# Side-chain replacements in a nanobody designed against a DUF2218 domain-containing protein

Target, a DUF2218 domain-containing protein from unclassified Porticoccaceae: MQIATSCFETLKAISYLKKFCRHFAHKLPTKFDHTGGYVDFPFGDCWLRIKGNVITIRLEAETSDSLAKMEGVVGSHMERFAFRDEVKLSWVRQ

Starting nanobody (VHH), numbered sequentially along the chain: EVQLQASGGGLVQPGGSLRLSCAASGIVSRIIFMSWYRQAPGKQREVVATIFRDGFTLYQDSVEGRFTISRDMAKNTVYLQMNSLKPEDTAVYFCNAYVGRGLRKDYWGQGTQVTVSS

This is the structural model for those sequences.
Amino acid sequence: MQIATSCFETLKAISYLKKFCRHFAHKLPTKFDHTGGYVDFPFGDCWLRIKGNVITIRLEAETSDSLAKMEGVVGSHMERFAFRDEVKLSWVRQ
Amino acid sequence: EVQLQASGGGLVQPGGSLRLSCAASGIVSRIIFMSWYRQAPGKQREVVATIFRDGFTLYQDSVEGRFTISRDMAKNTVYLQMNSLKPEDTAVYFCNAYVGRGLRKDYWGQGTQVTVSS
Repeated sequence: MQIATSCFETLKAISYLKKFCRHFAHKLPTKFDHTGGYVDFPFGDCWLRIKGNVITIRLEAETSDSLAKMEGVVGSHMERFAFRDEVKLSWVRQ
Repeated sequence: EVQLQASGGGLVQPGGSLRLSCAASGIVSRIIFMSWYRQAPGKQREVVATIFRDGFTLYQDSVEGRFTISRDMAKNTVYLQMNSLKPEDTAVYFCNAYVGRGLRKDYWGQGTQVTVSS
């Protein structure tokens, strides 16, 4: 199991989580509320959690290549939704 | 390939408590989350509570603070502790398990009746 984690701080954490999850809920199995979410991508699992003003995103995939795809897709979408805050995600591999 | 066995329903007075159990067997290592759903007569099935593999939980607004979803990893069993029960909680409750990673398949247990009546 390959794992990557990213986090960032924002006063709009709930808004960004909801935008992210609502976007994917139309295409992929998704569950979320104001504290966290899950999206089932074809190539891996995406977990989101909010504590205070911090969003933590955890990605799980079976291969390093799939994990890289996850980082790209999740990163670009979250950065687009959080454009006003100029968010740029950095991923830490485990 | 996941089998779910739910139990614990019954008749209780308003304000009472019940605990539902759902034992999972089969390919349990691939379960991403387990949920309790309920369906009242004439209504659509709705999710009540969910517990994810990492322990994160989600609740329907109407049950938050009264219901608690939990699990016993050794027994592959998920519980729903239902406190402060109200007549509107009356429904058939179903256990669900979701297997992701390409399969995207829901598995369902048999329903168990919960009746809250004075």

All structures and binding effects described here were predicted by computation, and none was measured.

Round 1. Replacing F with H at position 56, in the binder's CDR2, gave a variant that scored far above the starting design and was carried forward. F56 had lain against target T35, G36 and R49. H56 still touched T35 and R49 and added a hydrogen bond to T35, although binder D54 lost contact with target W47. The gain probably came from a ring that could both pack and hydrogen-bond at this polar site.

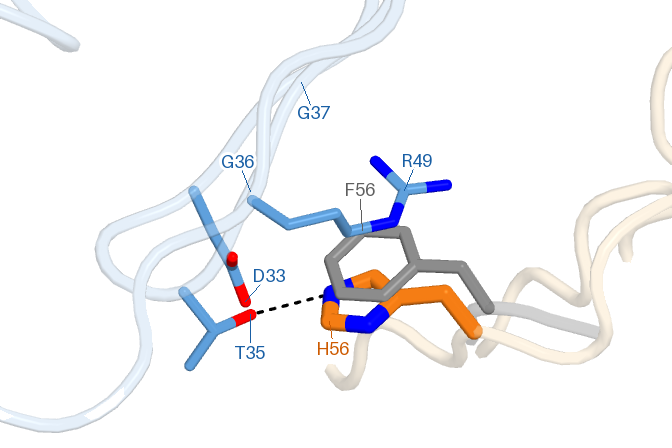
F to H at position 56, with the old side chain in gray, the new one in orange and target residues, including T35, G36 and R49, in blue. Dashes in these pictures mark polar contacts in a single prediction; only those that persist from model to model count as bonds in the text.

Round 2. Two replacements, F to Y at position 33 in CDR1 and G to R at position 102 in CDR3, were together predicted to tighten binding, and both were kept. Y33 rested on target K31 as F33 had, and neither residue at 102 held a steady contact. Binder R101 regained a backbone hydrogen bond to target D40 seen in the starting design. These contacts did little to explain the gain, which could not be assigned to either replacement.

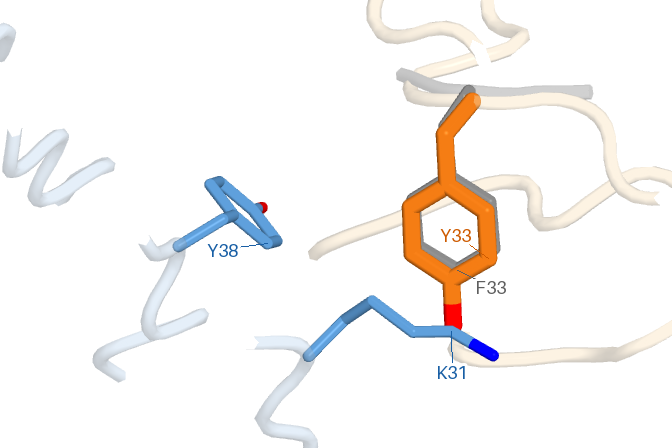
F to Y at position 33, beside target K31 and Y38.

Round 3. With Y to R at position 33 and R to K at position 104 in CDR3, the nanobody scored far below the best design so far. No reliable complex was obtained. Y33 had leaned on target K31, while R104 had touched target P29 and engaged D40 through both its backbone and its carboxylate. Arginine may have been repelled by K31, or lysine may have been unable to reproduce the two-way hold on D40; the round did not separate these possibilities.

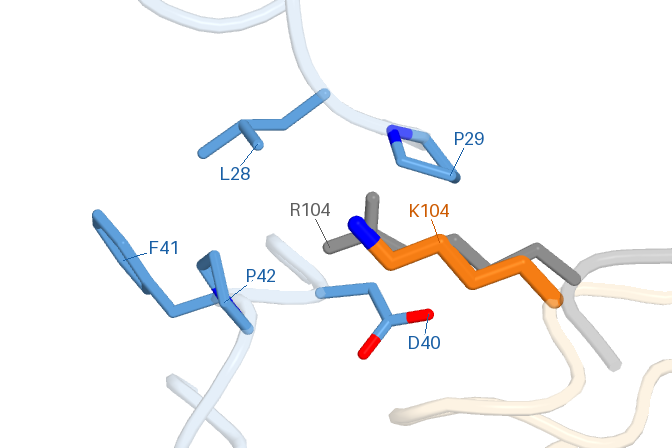
R to K at position 104, near target P29, D40 and P42.

Round 4. Predicted binding was much weaker after F to W at position 52 in CDR2. F52 had sat among target K31, Y38 and W47, whereas the variant could not be placed on the target with confidence. The larger indole ring plausibly did not fit between these side chains.

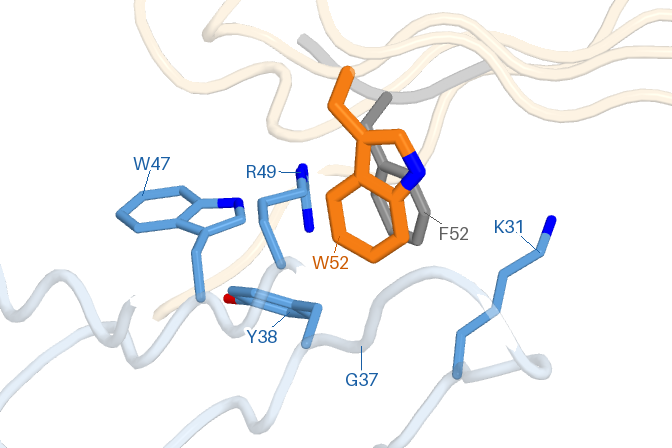
F to W at position 52, among target K31, Y38 and W47.

Round 5. H to R at position 56 scored far below the best design so far. The hydrogen bond to target T35 disappeared, and R56 lay against G36 with its positive charge close to target R49. The lost bond and likely repulsion appeared to outweigh the restored contact between binder D54 and target W47.

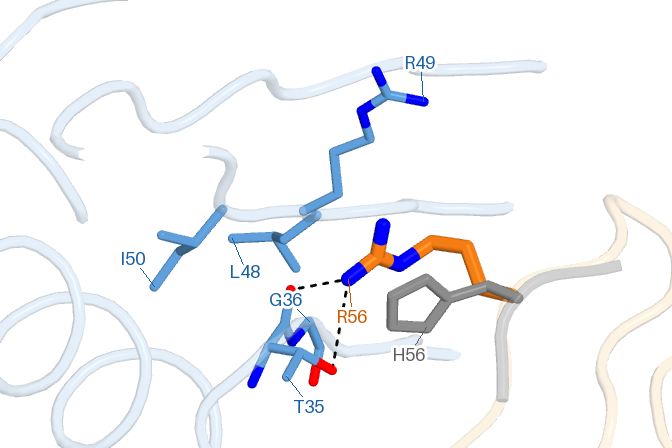
H to R at position 56, near target T35, G36 and R49.

Round 6. R to I at position 53 in CDR2 scored about level with the best design so far and was not adopted. I53 preserved the packing on target W47 but gave up the salt bridges from R53 to target D45 and E60. Those ion pairs seemed to add little net benefit, as is common when charged groups can be satisfied by water instead.

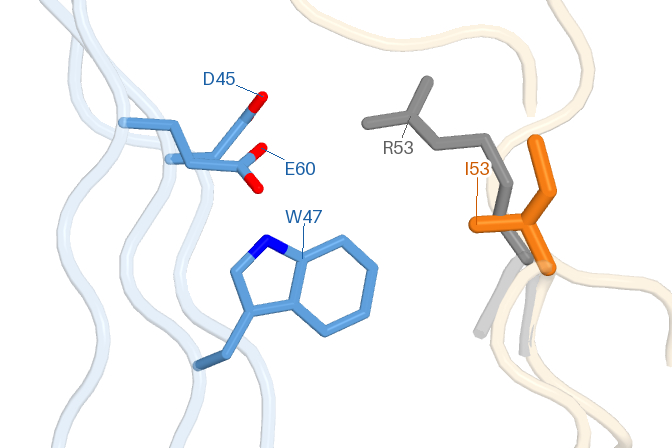
R to I at position 53, beside target D45, W47 and E60.

Round 7. The variant with R to P at position 104 was predicted to bind more weakly. Proline made no lasting contact, forfeiting the packing on target P29 and both polar links to D40. Binder R101 settled against target D40 and P42 but lost its salt bridge to D45. The decline probably reflected the missing arginine contacts, perhaps compounded by proline's constraint on the loop.

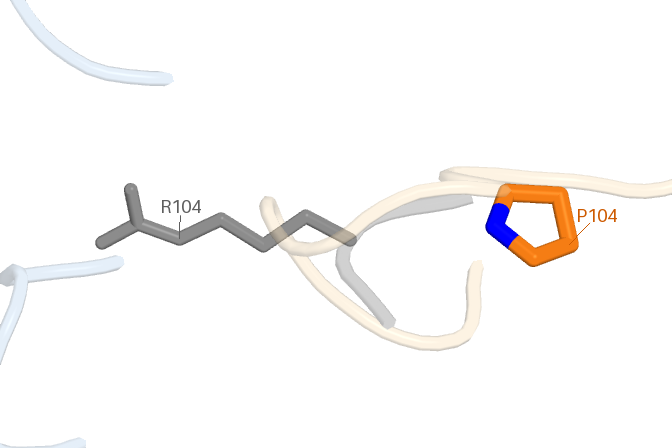
R to P at position 104, with the old binder laid onto the new pose and no target residue near enough to be drawn.

Round 8. Combining Y to F at position 33 with Y to M at position 98 in CDR3 put the variant far below the best design so far. Its binding position was unresolved. Y33 had touched target K31, and Y98 had packed on target P29 while hydrogen-bonding to D40, a bond methionine could not replace. Earlier designs had formed complexes with F33, which made position 98 the likelier cause, though it was not tested alone here.

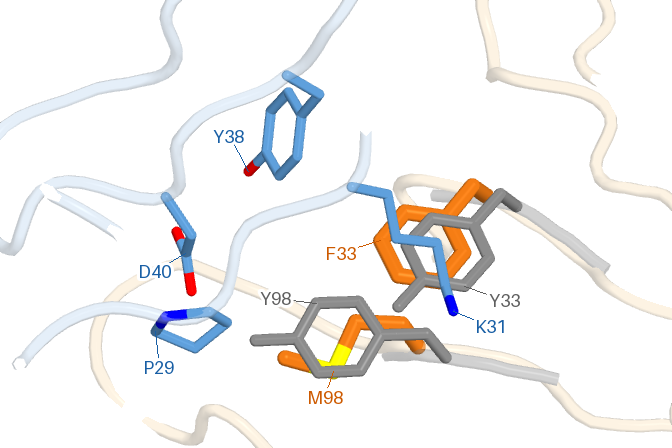
Y to M at position 98 and Y to F at position 33, with target P29, K31, Y38 and D40.

Round 9. F to L at position 52 was predicted to bind more tightly, and the variant became the best design so far. L52 gave up target K31 but stayed against Y38 and W47, and binder R53 lost its salt bridge to target D45. In exchange, binder Y33 reached target Y38, L58 reached G36, and Y59 formed a backbone hydrogen bond to D33. Taken with the tryptophan result, this suggested that a smaller hydrophobic side chain let neighbouring residues seat more closely.

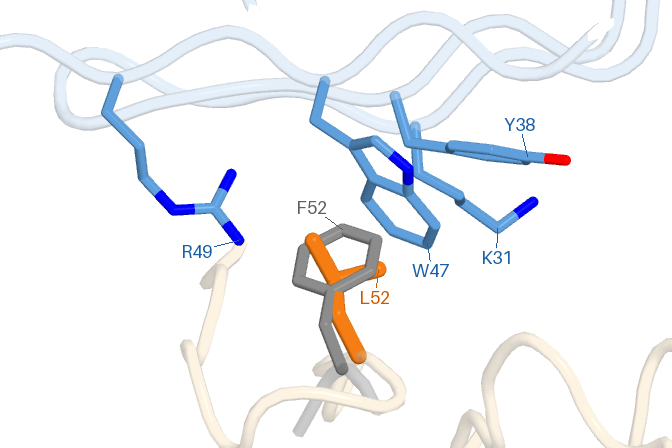
F to L at position 52, among target K31, Y38 and W47.

Round 10. V to I at position 99 in CDR3 left predicted binding essentially unchanged, so valine stayed. Neither residue touched the target consistently, leaving the extra carbon little to contribute. A salt bridge between binder R102 and target E62, which had appeared in the best design so far, was lost at no evident cost.

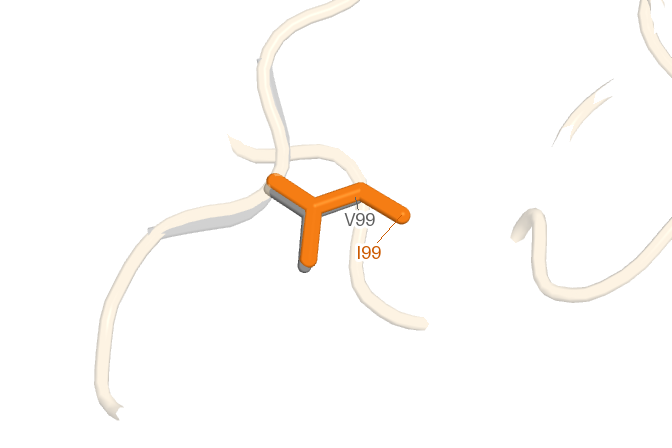
V to I at position 99, with no target residue within drawing range.

Round 11. Y to I at position 98 scored far below the best design so far. No dependable model of the complex emerged. Y98 had packed against target P29 and D40 and hydrogen-bonded to the latter, whereas isoleucine was shorter and had no hydroxyl. As in round 8, hydrophobicity alone seemed insufficient, although the roles of ring and hydroxyl were not distinguished.

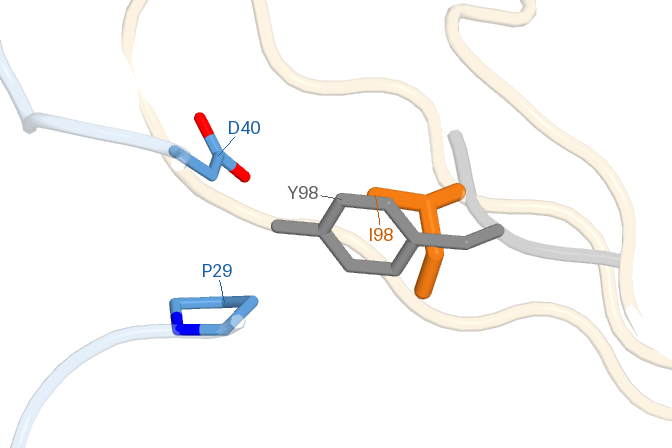
Y to I at position 98, beside target P29 and D40.

Round 12. After Y to N at position 33, the nanobody scored on a par with the best design so far, and tyrosine was retained. N33 only grazed target K31 and Y38, both of which Y33 had packed against. Close aromatic packing at this position was therefore apparently dispensable.

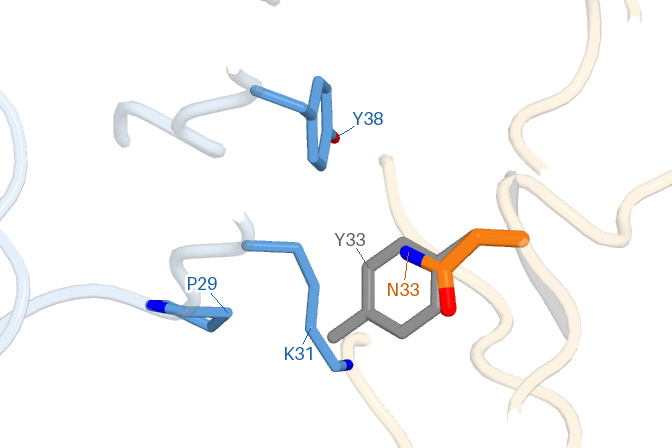
Y to N at position 33, near target P29, K31 and Y38.

Round 13. Y to Q at position 33, together with R to F at position 53, was predicted to weaken binding greatly. The model gave no trustworthy arrangement of the two proteins. Y33 had contacted target K31 and Y38, while R53 had lain on target W47 and paired with E60. Each position had tolerated a different replacement, so the lost contacts offered no clear explanation, and either new side chain or their combination could have been responsible.

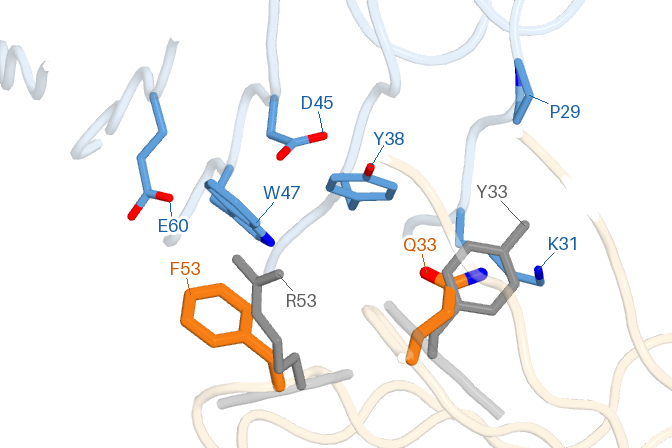
Y to Q at position 33 and R to F at position 53, with target K31, Y38, W47 and E60.

Round 14. L to T at position 58 in CDR2 scored far below the best design so far. Leucine had spanned target K31, F32, D33 and G36, but threonine reached only F32 and D33. Hydrogen bonds from binder Y37 to target K31, H56 to T35 and the Y59 backbone to D33 also vanished. New contacts from binder L52 to target K31 and H56 to D33 evidently did not compensate. Leucine's nonpolar reach probably held this whole region in register.

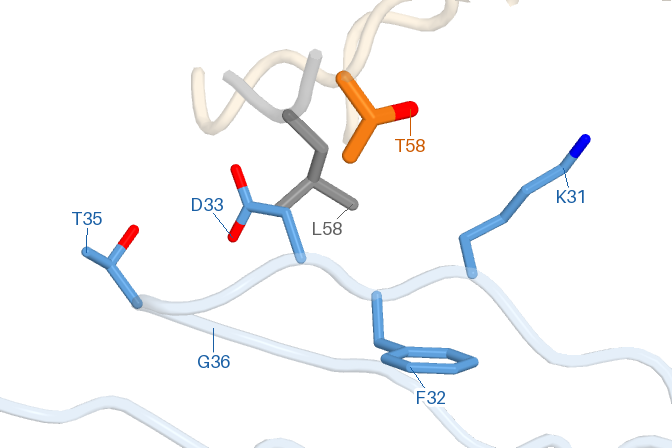
L to T at position 58, against target K31, F32, D33 and G36.

Round 15. Weaker binding was predicted for Y to V at position 33. V33 kept the contact with target Y38 but not with K31. Because asparagine had been tolerated with only faint contacts, reduced packing did not fully explain the result; valine's branching near the backbone or its lack of a polar group may have contributed.

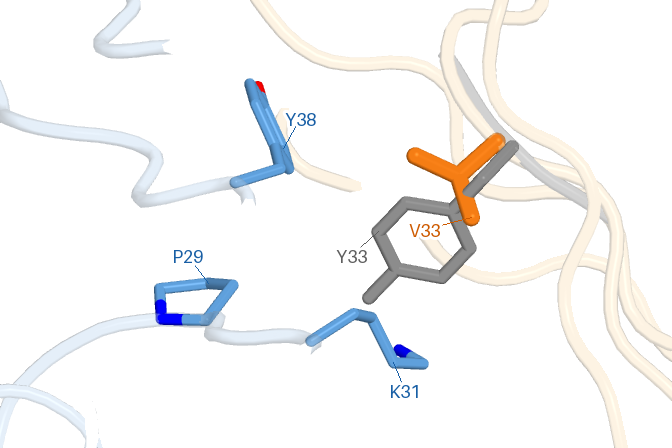
Y to V at position 33, near target K31 and Y38.

Round 16. With R to P at position 101 in CDR3, the variant scored far below the best design so far. R101 had formed a backbone hydrogen bond to target D40 and a salt bridge to D45, and P101 merely brushed both. Binder Y33 and L52 also left target Y38, and binder Y37 lost its bond to K31, although H56 gained one to target D33. Proline, which has neither a charge nor a backbone NH, probably loosened the loop's attachment and shifted the wider interface.

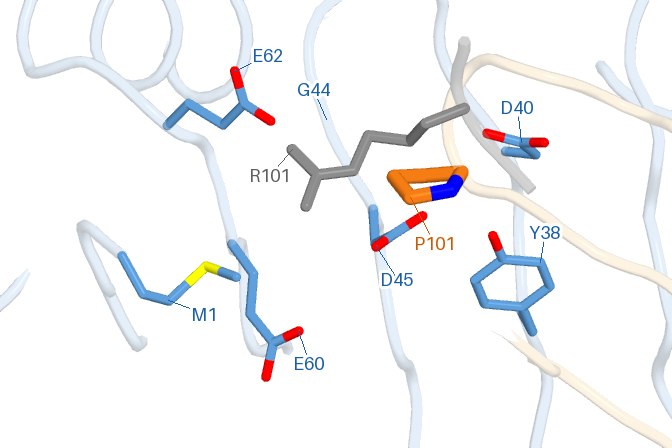
R to P at position 101, near target D40, D45 and E60.

The best design overall came from round 9 and carried F to Y at position 33, F to L at position 52, F to H at position 56 and G to R at position 102. It scored far above the starting design, with a confidently predicted interface.

Final nanobody: EVQLQASGGGLVQPGGSLRLSCAASGIVSRIIYMSWYRQAPGKQREVVATILRDGHTLYQDSVEGRFTISRDMAKNTVYLQMNSLKPEDTAVYFCNAYVGRRLRKDYWGQGTQVTVSS

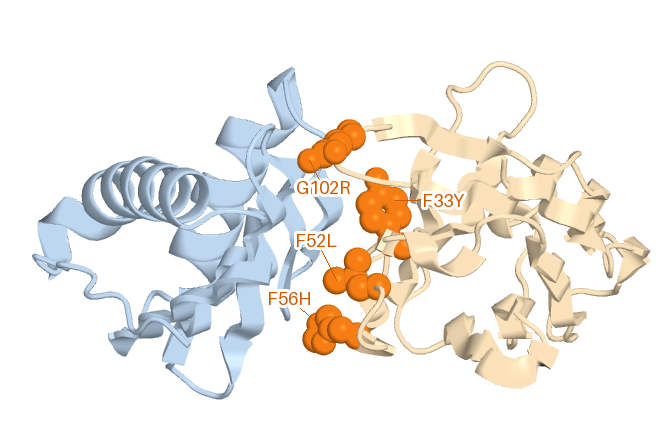
The whole final complex, with the target in pale blue, the binder in pale orange and side chains that differ from the start as orange spheres.

Against this target, the predictions favored well-fitted packing on the exposed strands, flanked by polar contacts. In the binder's CDR2, they favored a medium-sized hydrophobic leucine at 52 against target Y38 and W47, leucine at 58 across target K31 to G36, and a hydrogen-bonding histidine at 56 beside target T35. In CDR3, they favored tyrosine at 98 and arginines at 101 and 104, all converging on target D40. Binder I32 and D54 also contacted the target but were never varied. There was some latitude for asparagine at 33 and isoleucine at 53 or 99, each tested singly. The replacements to avoid were a bulkier ring at 52, a positive charge at 56 beside target R49, a short polar residue at 58, an aliphatic residue at 98, valine at 33, and proline at 101 or 104.